# Substitutions in a nanobody designed against a *Nonomuraea* DUF4279 protein

The starting design is a nanobody that lies across a helix and a neighbouring strand of its target, a DUF4279 domain-containing protein from *Nonomuraea*.

Target sequence: MRIEHSATLRIMSDVHSPIEISEALGVRPSAVTHTGDWELEASAHGNEASLEELIRAVTDPLLGLADKLASLASQGATIELHLTRDLLGPGAGALCFMLDAPVIKLLGEVGAEVWIDEYDEVEWERNAHTPSA

Starting design: QVQLVESGGGLVQAGGSLRLSCAASGSIENVISMGWYRQAPGKQRELVATIYSNGYTNYADSVKGRFTISRDNAKNTVYLQMNSLKPEDTAVYYCRHLGLRGGTVTAYWGQGTQVTVSS

Predicted complex (target, then binder):
């Protein structure tokens, strides 16, 4: 299976800095974006981990913190779970994943949105070599 | 890096029990999950059971109610208690450790241990 995929839990705030978010949650981010967004990210090749496992990697540290996350959200923070698939070769297969009940409960309690992006890198490379009509 | 040492496989009669063990060592911070997969000859490797760092477990339908995964955090060891074994459970069983480092998830696999269930 020729897939790279990731799960990113992102907190965006005009009110709290990433340091303040980390202090409120007691959790260090794995990344801060150029725009100052607080992130937990997990990525893998498809043969090493499923998308469900990546989702758990970025949500498990936050299970039990729904009240703190909801407080950030009530003060204007936006919380997203962003799922990305990069299709790097033939035989990638169908997209299939499940959100476990603890994950659904967390996301619902904090008002998080789920975003899913898929990029076909093989098709992109093929189109890049095709002359303009 | 992570090293995995599996034990507990063998030959058992149908209806019998076995307990597999998998001890993890090395760079084992930030564990996402540990689990067991199995592969019978001519078949694809399949999930048997997974236990996540928060204690959540997941089982293949074919083993629910018969197999139990558990973890001893002090020993960094996971166990698979296999009861009511059937000839269909015959396979090589592999331990898998799934870890997170710097945003990258890496799977480590044991060497496999043979489980053979005679009818």
């Amino acid at each position: 299976m020729r897939i790279e995929h990731s799960a990113t839990l992102r907190i965006m705030s005009d009110v709290h800095s990433p340091i303040e978010i980390s202090e409120a949650l007691g959790v260090r981010p794995s990344a801060v974006t150029h725009t100052g967004d607080w992130e937990l990210e997990a990525s893998a090749h498809g043969n090493e981990a499923s998308l469900e496992e990546l989702i758990r990697a970025v949500t498990d540290p936050l299970l039990g913190l729904a009240d703190k996350l909801a407080s950030l959200a009530s003060q204007g923070a936006t919380i997203e779970l962003h799922l990305t698939r990069d299709l790097l070769g033939p035989g990638a297969g169908a997209l299939c994943f499940m959100l476990d009940a603890p994950v659904i409960k967390l996301l619902g309690e904090v008002g998080a949105e789920v975003w899913i992006d898929e990029y076909d890198e093989v098709e992109w490379e093929r189109n890049a070599h095709t002359p303009s009509a | 890096q992570v090293q995995l040492v599996e034990s507990g496989g063998g030959l058992v009669q149908a209806g019998g029990s076995l307990r597999l063990s998998c001890a993890a060592s090395g760079s084992i911070e930030n564990v996402i999950s540990m689990g067991w997969y199995r592969q019978a000859p001519g078949k694809q490797r399949e999930l048997v059971a997974t236990i996540y760092s928060n204690g959540y477990t997941n089982y293949a339908d074919s083993v629910k109610g018969r197999f139990t995964i558990s973890r001893d955090n002090a020993k960094n060891t996971v166990y698979l208690q296999m009861n009511s074994l059937k000839p269909e459970d015959t396979a090589v069983y592999y331990c898998r450790h799934l870890g997170l480092r710097g945003g990258t998830v890496t799977a480590y696999w044991g060497q496999g241990t043979q489980v053979t269930v005679s009818s």

Residues are numbered sequentially along each chain, without an antibody scheme. On the helical side, binder I32, Y52, N54, Y56, R96 and L98 gather around target E53, R56, A57 and D60. Further along CDR3, binder G103 and V105 pair their backbones with that of S43 in the target strand. All structures and effects on binding described here are computational predictions, not measurements.

## 1. L98M

The CDR3 substitution L98M is predicted to be severely damaging. The leucine rests against target A49 and E53, whereas the methionine variant cannot be placed on the target with confidence. Both side chains are hydrophobic, so leucine's branched shape may be what matters.

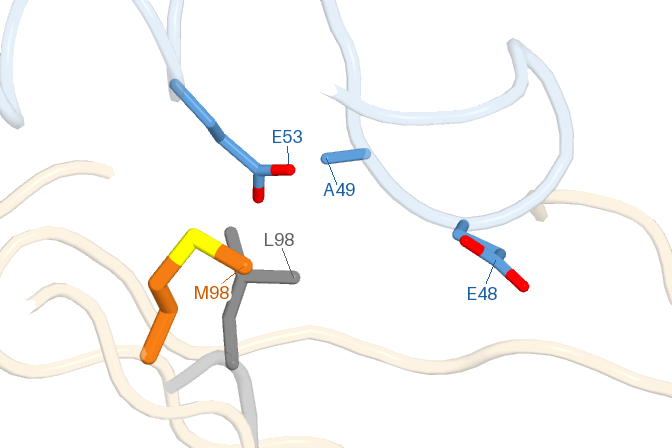
L98M beside target E48, A49 and E53, with the old side chain in gray, the new one in orange and target residues in blue. These views use one predicted model apiece and draw its polar contacts as dashes; the discussion ignores those that don't recur across predictions.

## 2. A107K

With A107K, late in CDR3, predicted binding is much weaker. The alanine's backbone hydrogen-bonds to E48 in a target loop, and with lysine no reliable complex emerges. A positive charge might seem to suit the glutamate, but the long side chain perhaps disturbs this close backbone approach.

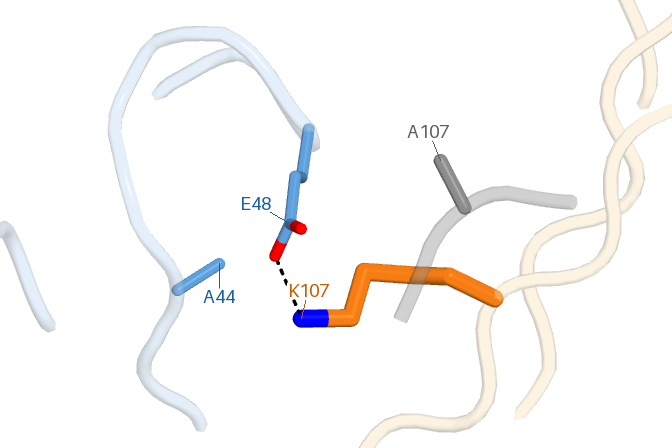
A107K with target A44 and E48.

## 3. V105Q

V105Q, also in CDR3, brings a large predicted loss. Besides pairing with the target strand, the valine nestles among target A42, S43, A44 and L54. Glutamine leaves the binding mode uncertain, possibly because it is too long and polar for this largely nonpolar spot.

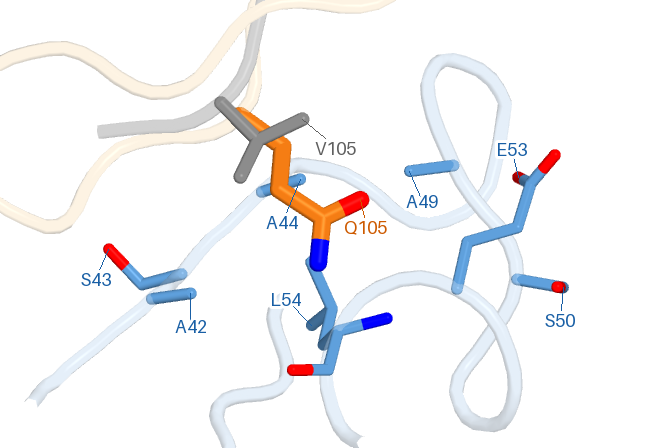
V105Q laid onto the earlier design's pose, among target A42, S43, A44 and L54.

## 4. V105W

The V105W variant is expected to be a far weaker binder than the starting design. Tryptophan offers ample hydrophobic surface, yet no dependable arrangement replaces valine's fit against the target strand and L54. Its bulky rings plausibly hold the two backbones apart.

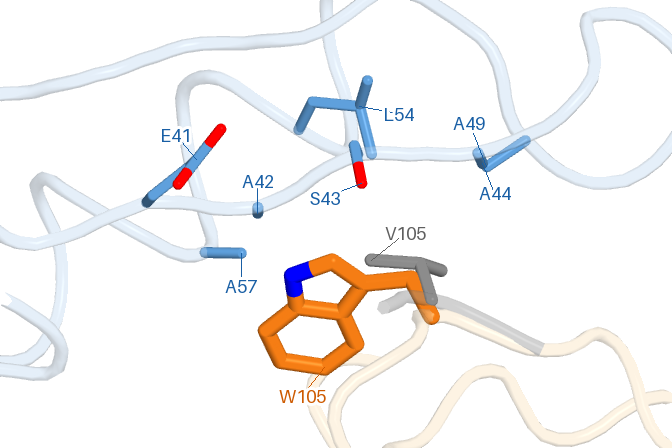
V105W superimposed on the earlier design's pose, near target A42, S43, A44 and L54.

## 5. L100R

Introducing L100R into CDR3 is predicted to make the nanobody bind much worse. Leucine makes a nonpolar contact with target A42, while the arginine variant finds no convincing position. Burying a charge against alanine would probably be costly, even with target E41 nearby.

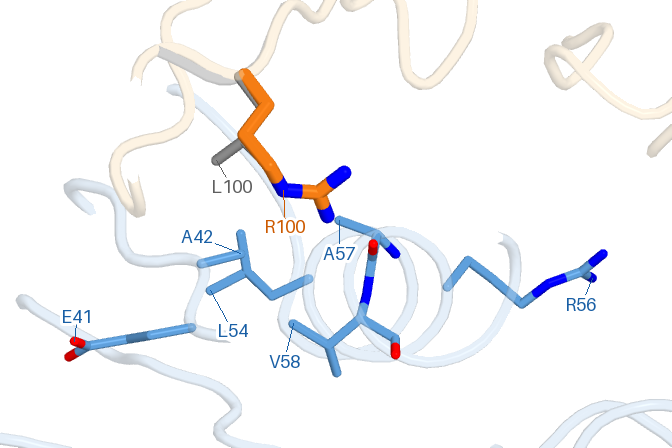
L100R overlaid on the earlier design's pose, with target E41, A42, L54 and A57.

## 6. V105F

For V105F, the predicted loss is large. Valine's contacts around target S43 give way to a complex too uncertain to interpret. Since phenylalanine is nonpolar, size is the simplest explanation it shares with glutamine and tryptophan. The starting design remains the best design so far.

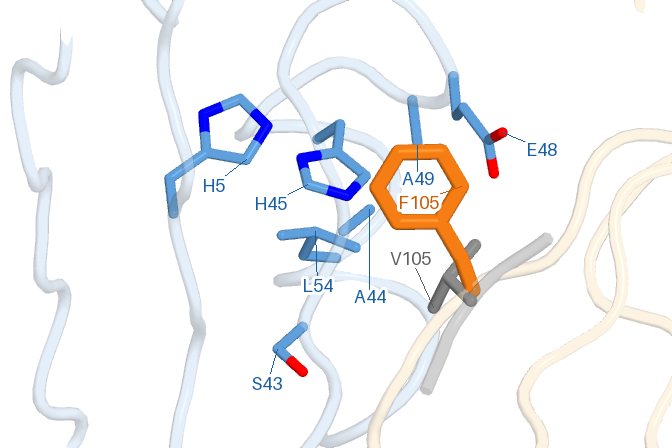
V105F placed on the earlier design's pose, beside target S43, A44, A49 and L54.

## 7. S53T and N54D

Together, the CDR2 substitutions S53T and N54D are predicted to be advantageous. Binder S53 only grazes target D60, whereas threonine hydrogen-bonds to it. Binder N54 hydrogen-bonds to target R56 and D60; aspartate instead forms a salt bridge with that arginine and touches target L63.

Elsewhere, binder S33 gains a hydrogen bond to target E53, while binder Y56 and V105 lose their packing against target R56 and S43, respectively. A better polar match to the charged helix is a reasonable explanation, although neither substitution can be credited alone. Both are carried forward.

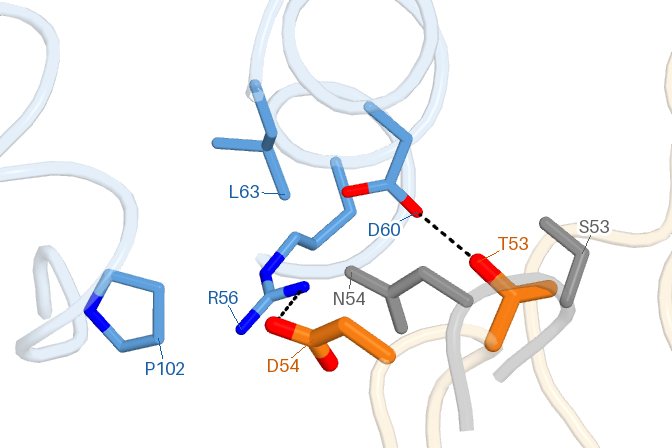
S53T and N54D with target R56, D60, L63 and P102.

## 8. G103T

Adding G103T in CDR3 yields a predicted gain over the best design so far. Threonine keeps glycine's backbone pairing with target S43, restores a further hydrogen bond to that serine and leans against target E41. Its β-branched side chain favors an extended backbone, which may steady the pairing. The substitution is retained.

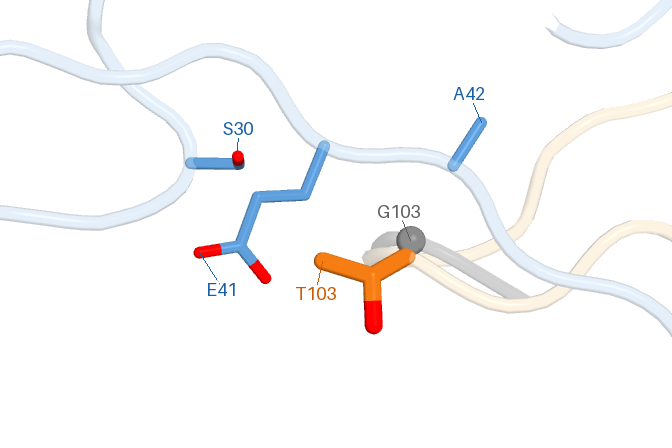
G103T beside target S30, E41 and A42.

## 9. I32Y and L98K

The variant combining I32Y in CDR1 with L98K in CDR3 is predicted to bind far worse. Binder I32 lies against target R56 and A57, and binder L98 against target A49 and E53; once both are replaced, the nanobody has no well-defined placement. Crowding by tyrosine, burial of lysine's charge or both could be responsible.

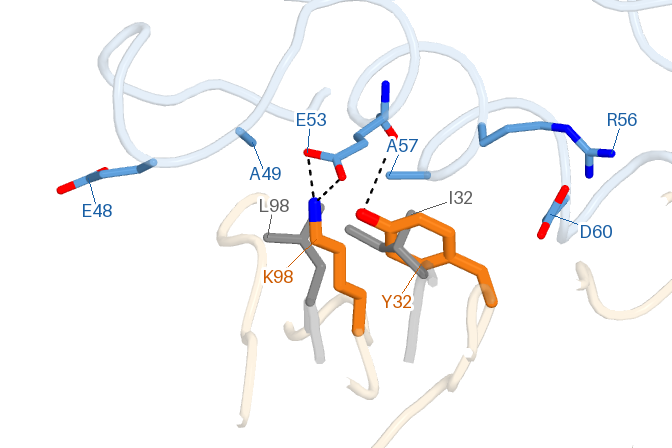
I32Y and L98K with target A49, E53, R56 and A57.

## 10. Y52F and V105I

Pairing Y52F in CDR2 with V105I in CDR3 makes predicted binding much weaker. Phenylalanine preserves the tyrosine's contacts with target E53 and R56 and adds target E52. Isoleucine touches target A42 but gives up valine's backbone pairing with target S43 and its packing there and at target A49 and L54.

The interface also shifts: binder T103 moves from target E41 to S30, and binder D54 and L100 lose packing. New hydrogen bonds from binder Q44 and R96 to the target backbone apparently do not compensate. The lost pairing suggests crowding at position 105, but the substitutions are not tested separately.

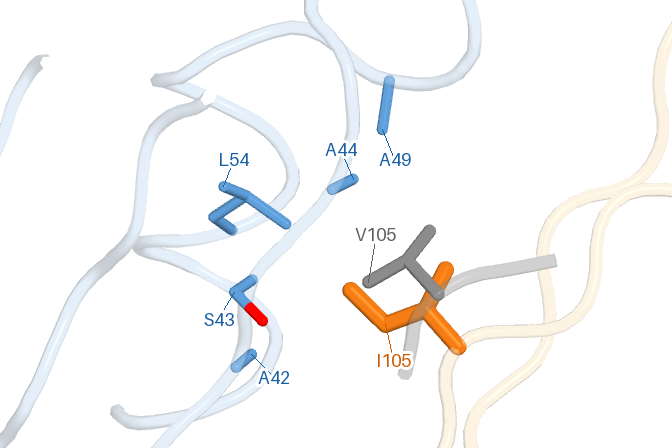
V105I among target A42, S43, A44, A49 and L54.

## 11. Y56Q

Y56Q, in CDR2, is predicted to be damaging. In the best design so far, the tyrosine spans target D100 and P102. Glutamine reaches only the proline, and binder D54 loses contact with target L63. A broad ring probably covers this patch better than a flexible amide.

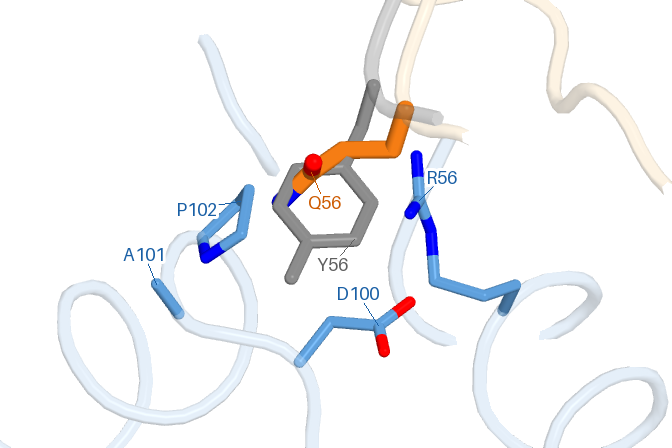
Y56Q near target R56, D100, A101 and P102.

## 12. V105A

The V105A variant is expected to be a stronger binder. Alanine surrenders valine's packing against target S43, A49 and L54 but preserves the backbone pairing, while binder R96 and A107 both gain hydrogen bonds to target E48. A smaller side chain seems to let CDR3 settle against the target, consistent with the predicted losses for larger residues here. This becomes the best design so far.

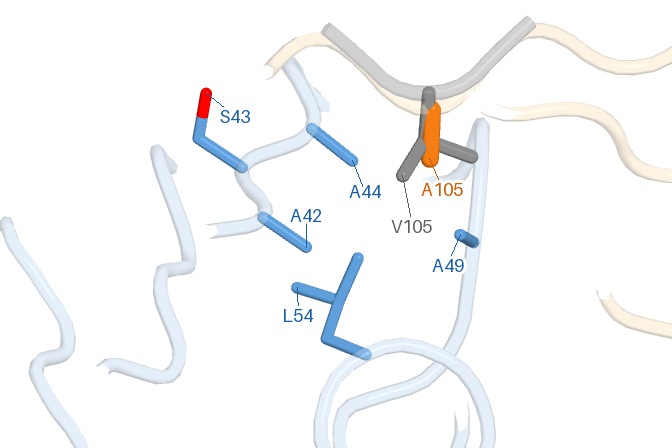
V105A with target A42, S43, A44, A49 and L54.

## 13. A107H

A107H produces a predicted loss. Both residues rest against target E48, but the hydrogen bond from alanine's backbone is replaced by one from histidine to the glutamate's backbone. These similar contacts do not readily explain the result, though, taken with A107K, it suggests a preference for a small residue.

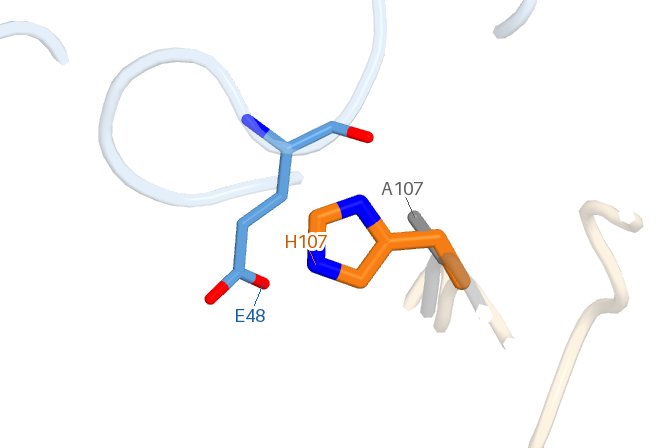
A107H beside target E48.

## 14. T53L and Y56F

The CDR2 pair T53L and Y56F is predicted to be tolerated, leaving binding essentially unchanged. Leucine loses threonine's hydrogen bond to target D60 and makes no lasting contact, while phenylalanine covers target D100 and P102 as tyrosine does. Unless opposing effects cancel, neither hydroxyl appears essential. The pair is not carried forward.

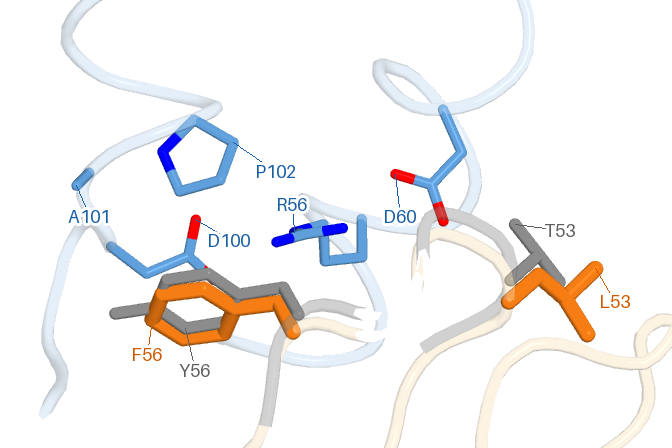
T53L and Y56F with target R56, D60, D100 and P102.

## 15. S33G

With S33G in CDR1, the nanobody is predicted to bind much worse. Serine hydrogen-bonds to target E53, and the glycine variant adopts no trustworthy orientation. Losing that bond may be the cause, as may the greater flexibility of glycine.

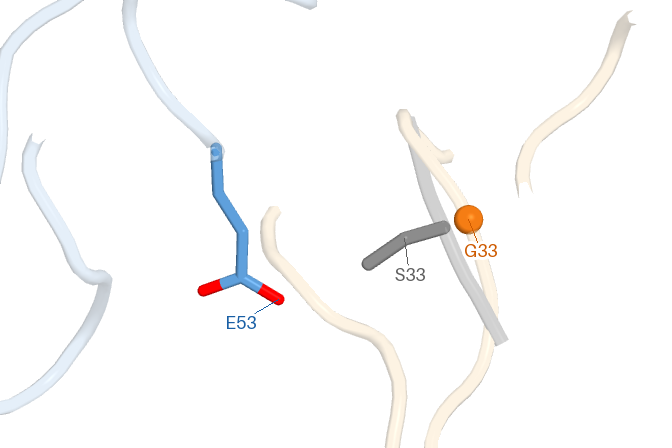
S33G laid onto the earlier design's pose, next to target E53.

## 16. Y52R

The CDR2 substitution Y52R is predicted to be highly damaging. Tyrosine lies over target E53 and R56. Arginine forms a salt bridge with target D60 but brings its positive charge against target R56. Binder D54 also ends up near the like-charged target D60 and leaves target L63, while binder T53 and Y56 lose their contacts with target D60 and D100, respectively. Repulsion and a disturbed CDR2 probably outweigh the new salt bridge.

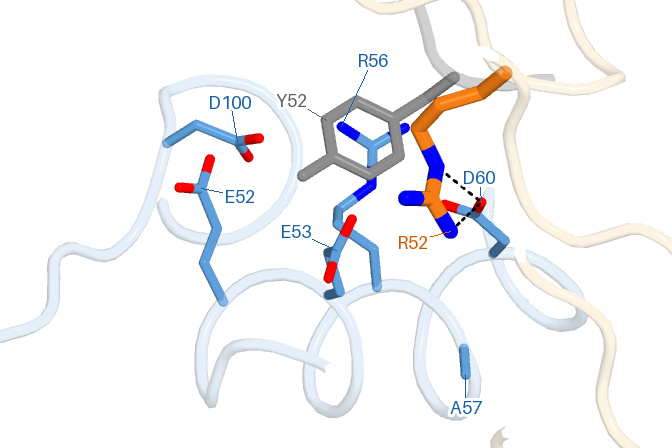
Y52R among target E53, R56, D60 and D100.

## 17. T103G and A105L

Combining T103G and A105L in CDR3 gives a large predicted loss. Both positions lose their backbone pairing with target S43: glycine has no stable contact, and leucine merely brushes target A42, S43, L54 and A57. Binder T53, D54 and L100 lose contacts too, despite added CDR1 packing on the helix. Each substitution removes a residue earlier predicted to be advantageous, so both may contribute.

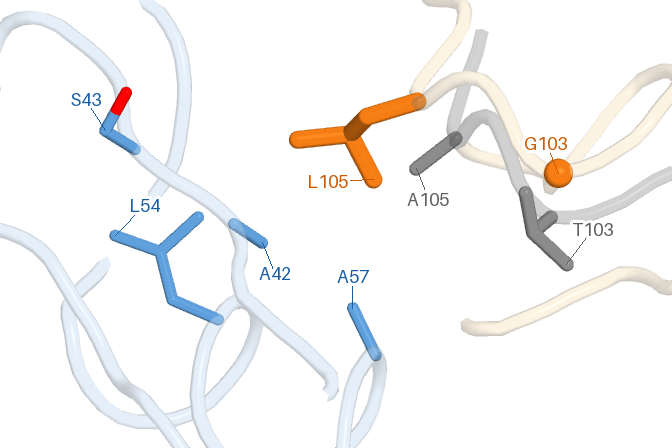
T103G and A105L, with the old binder laid onto the new pose, near target A42, S43, L54 and A57.

## What the target asks of a binder

The best design overall is variant 12, which carries S53T, N54D, G103T and V105A. Its interface is modelled with confidence, and it is expected to be a far stronger binder than the starting design.

Final design: QVQLVESGGGLVQAGGSLRLSCAASGSIENVISMGWYRQAPGKQRELVATIYTDGYTNYADSVKGRFTISRDNAKNTVYLQMNSLKPEDTAVYYCRHLGLRGTTATAYWGQGTQVTVSS

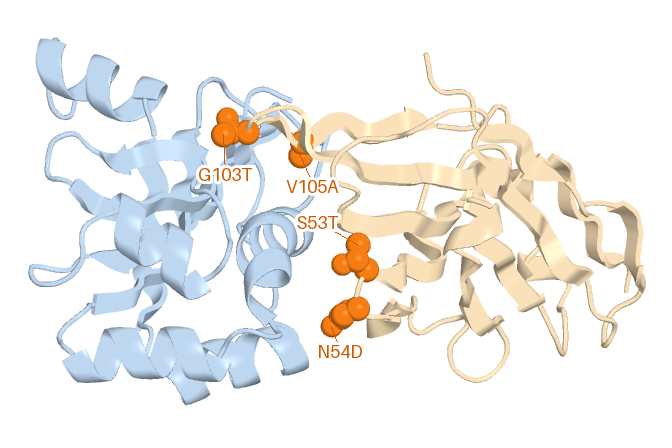
The final complex, with the target in pale blue, the binder in pale orange and side chains that differ from the start as orange spheres.

Along the target strand, the predictions favor a CDR3 that can pair its backbone with target S43, with threonine at binder position 103 and a small residue, alanine, at 105. Alanine at binder position 107 suits the approach to target E48, and leucines at binder positions 98 and 100 supply nonpolar packing.

On the helix, they favor complementary polar groups: binder S33 and R96 for target E53, and binder D54, tested only alongside a change at position 53, for target R56. Binder I32 and Y52 provide the adjacent packing, and an aromatic ring at binder position 56 covers target D100 and P102. Binder position 53 appears more permissive.

The predictions argue against bulk at binder positions 105 and 107, arginine at 52 or 100, replacing the leucine at 98, and removing the serine side chain at 33 or the ring at 56. Despite the many acidic residues at this site, every variant that adds a lysine or arginine is predicted to bind much worse, which suggests that local fit counts for more than overall charge.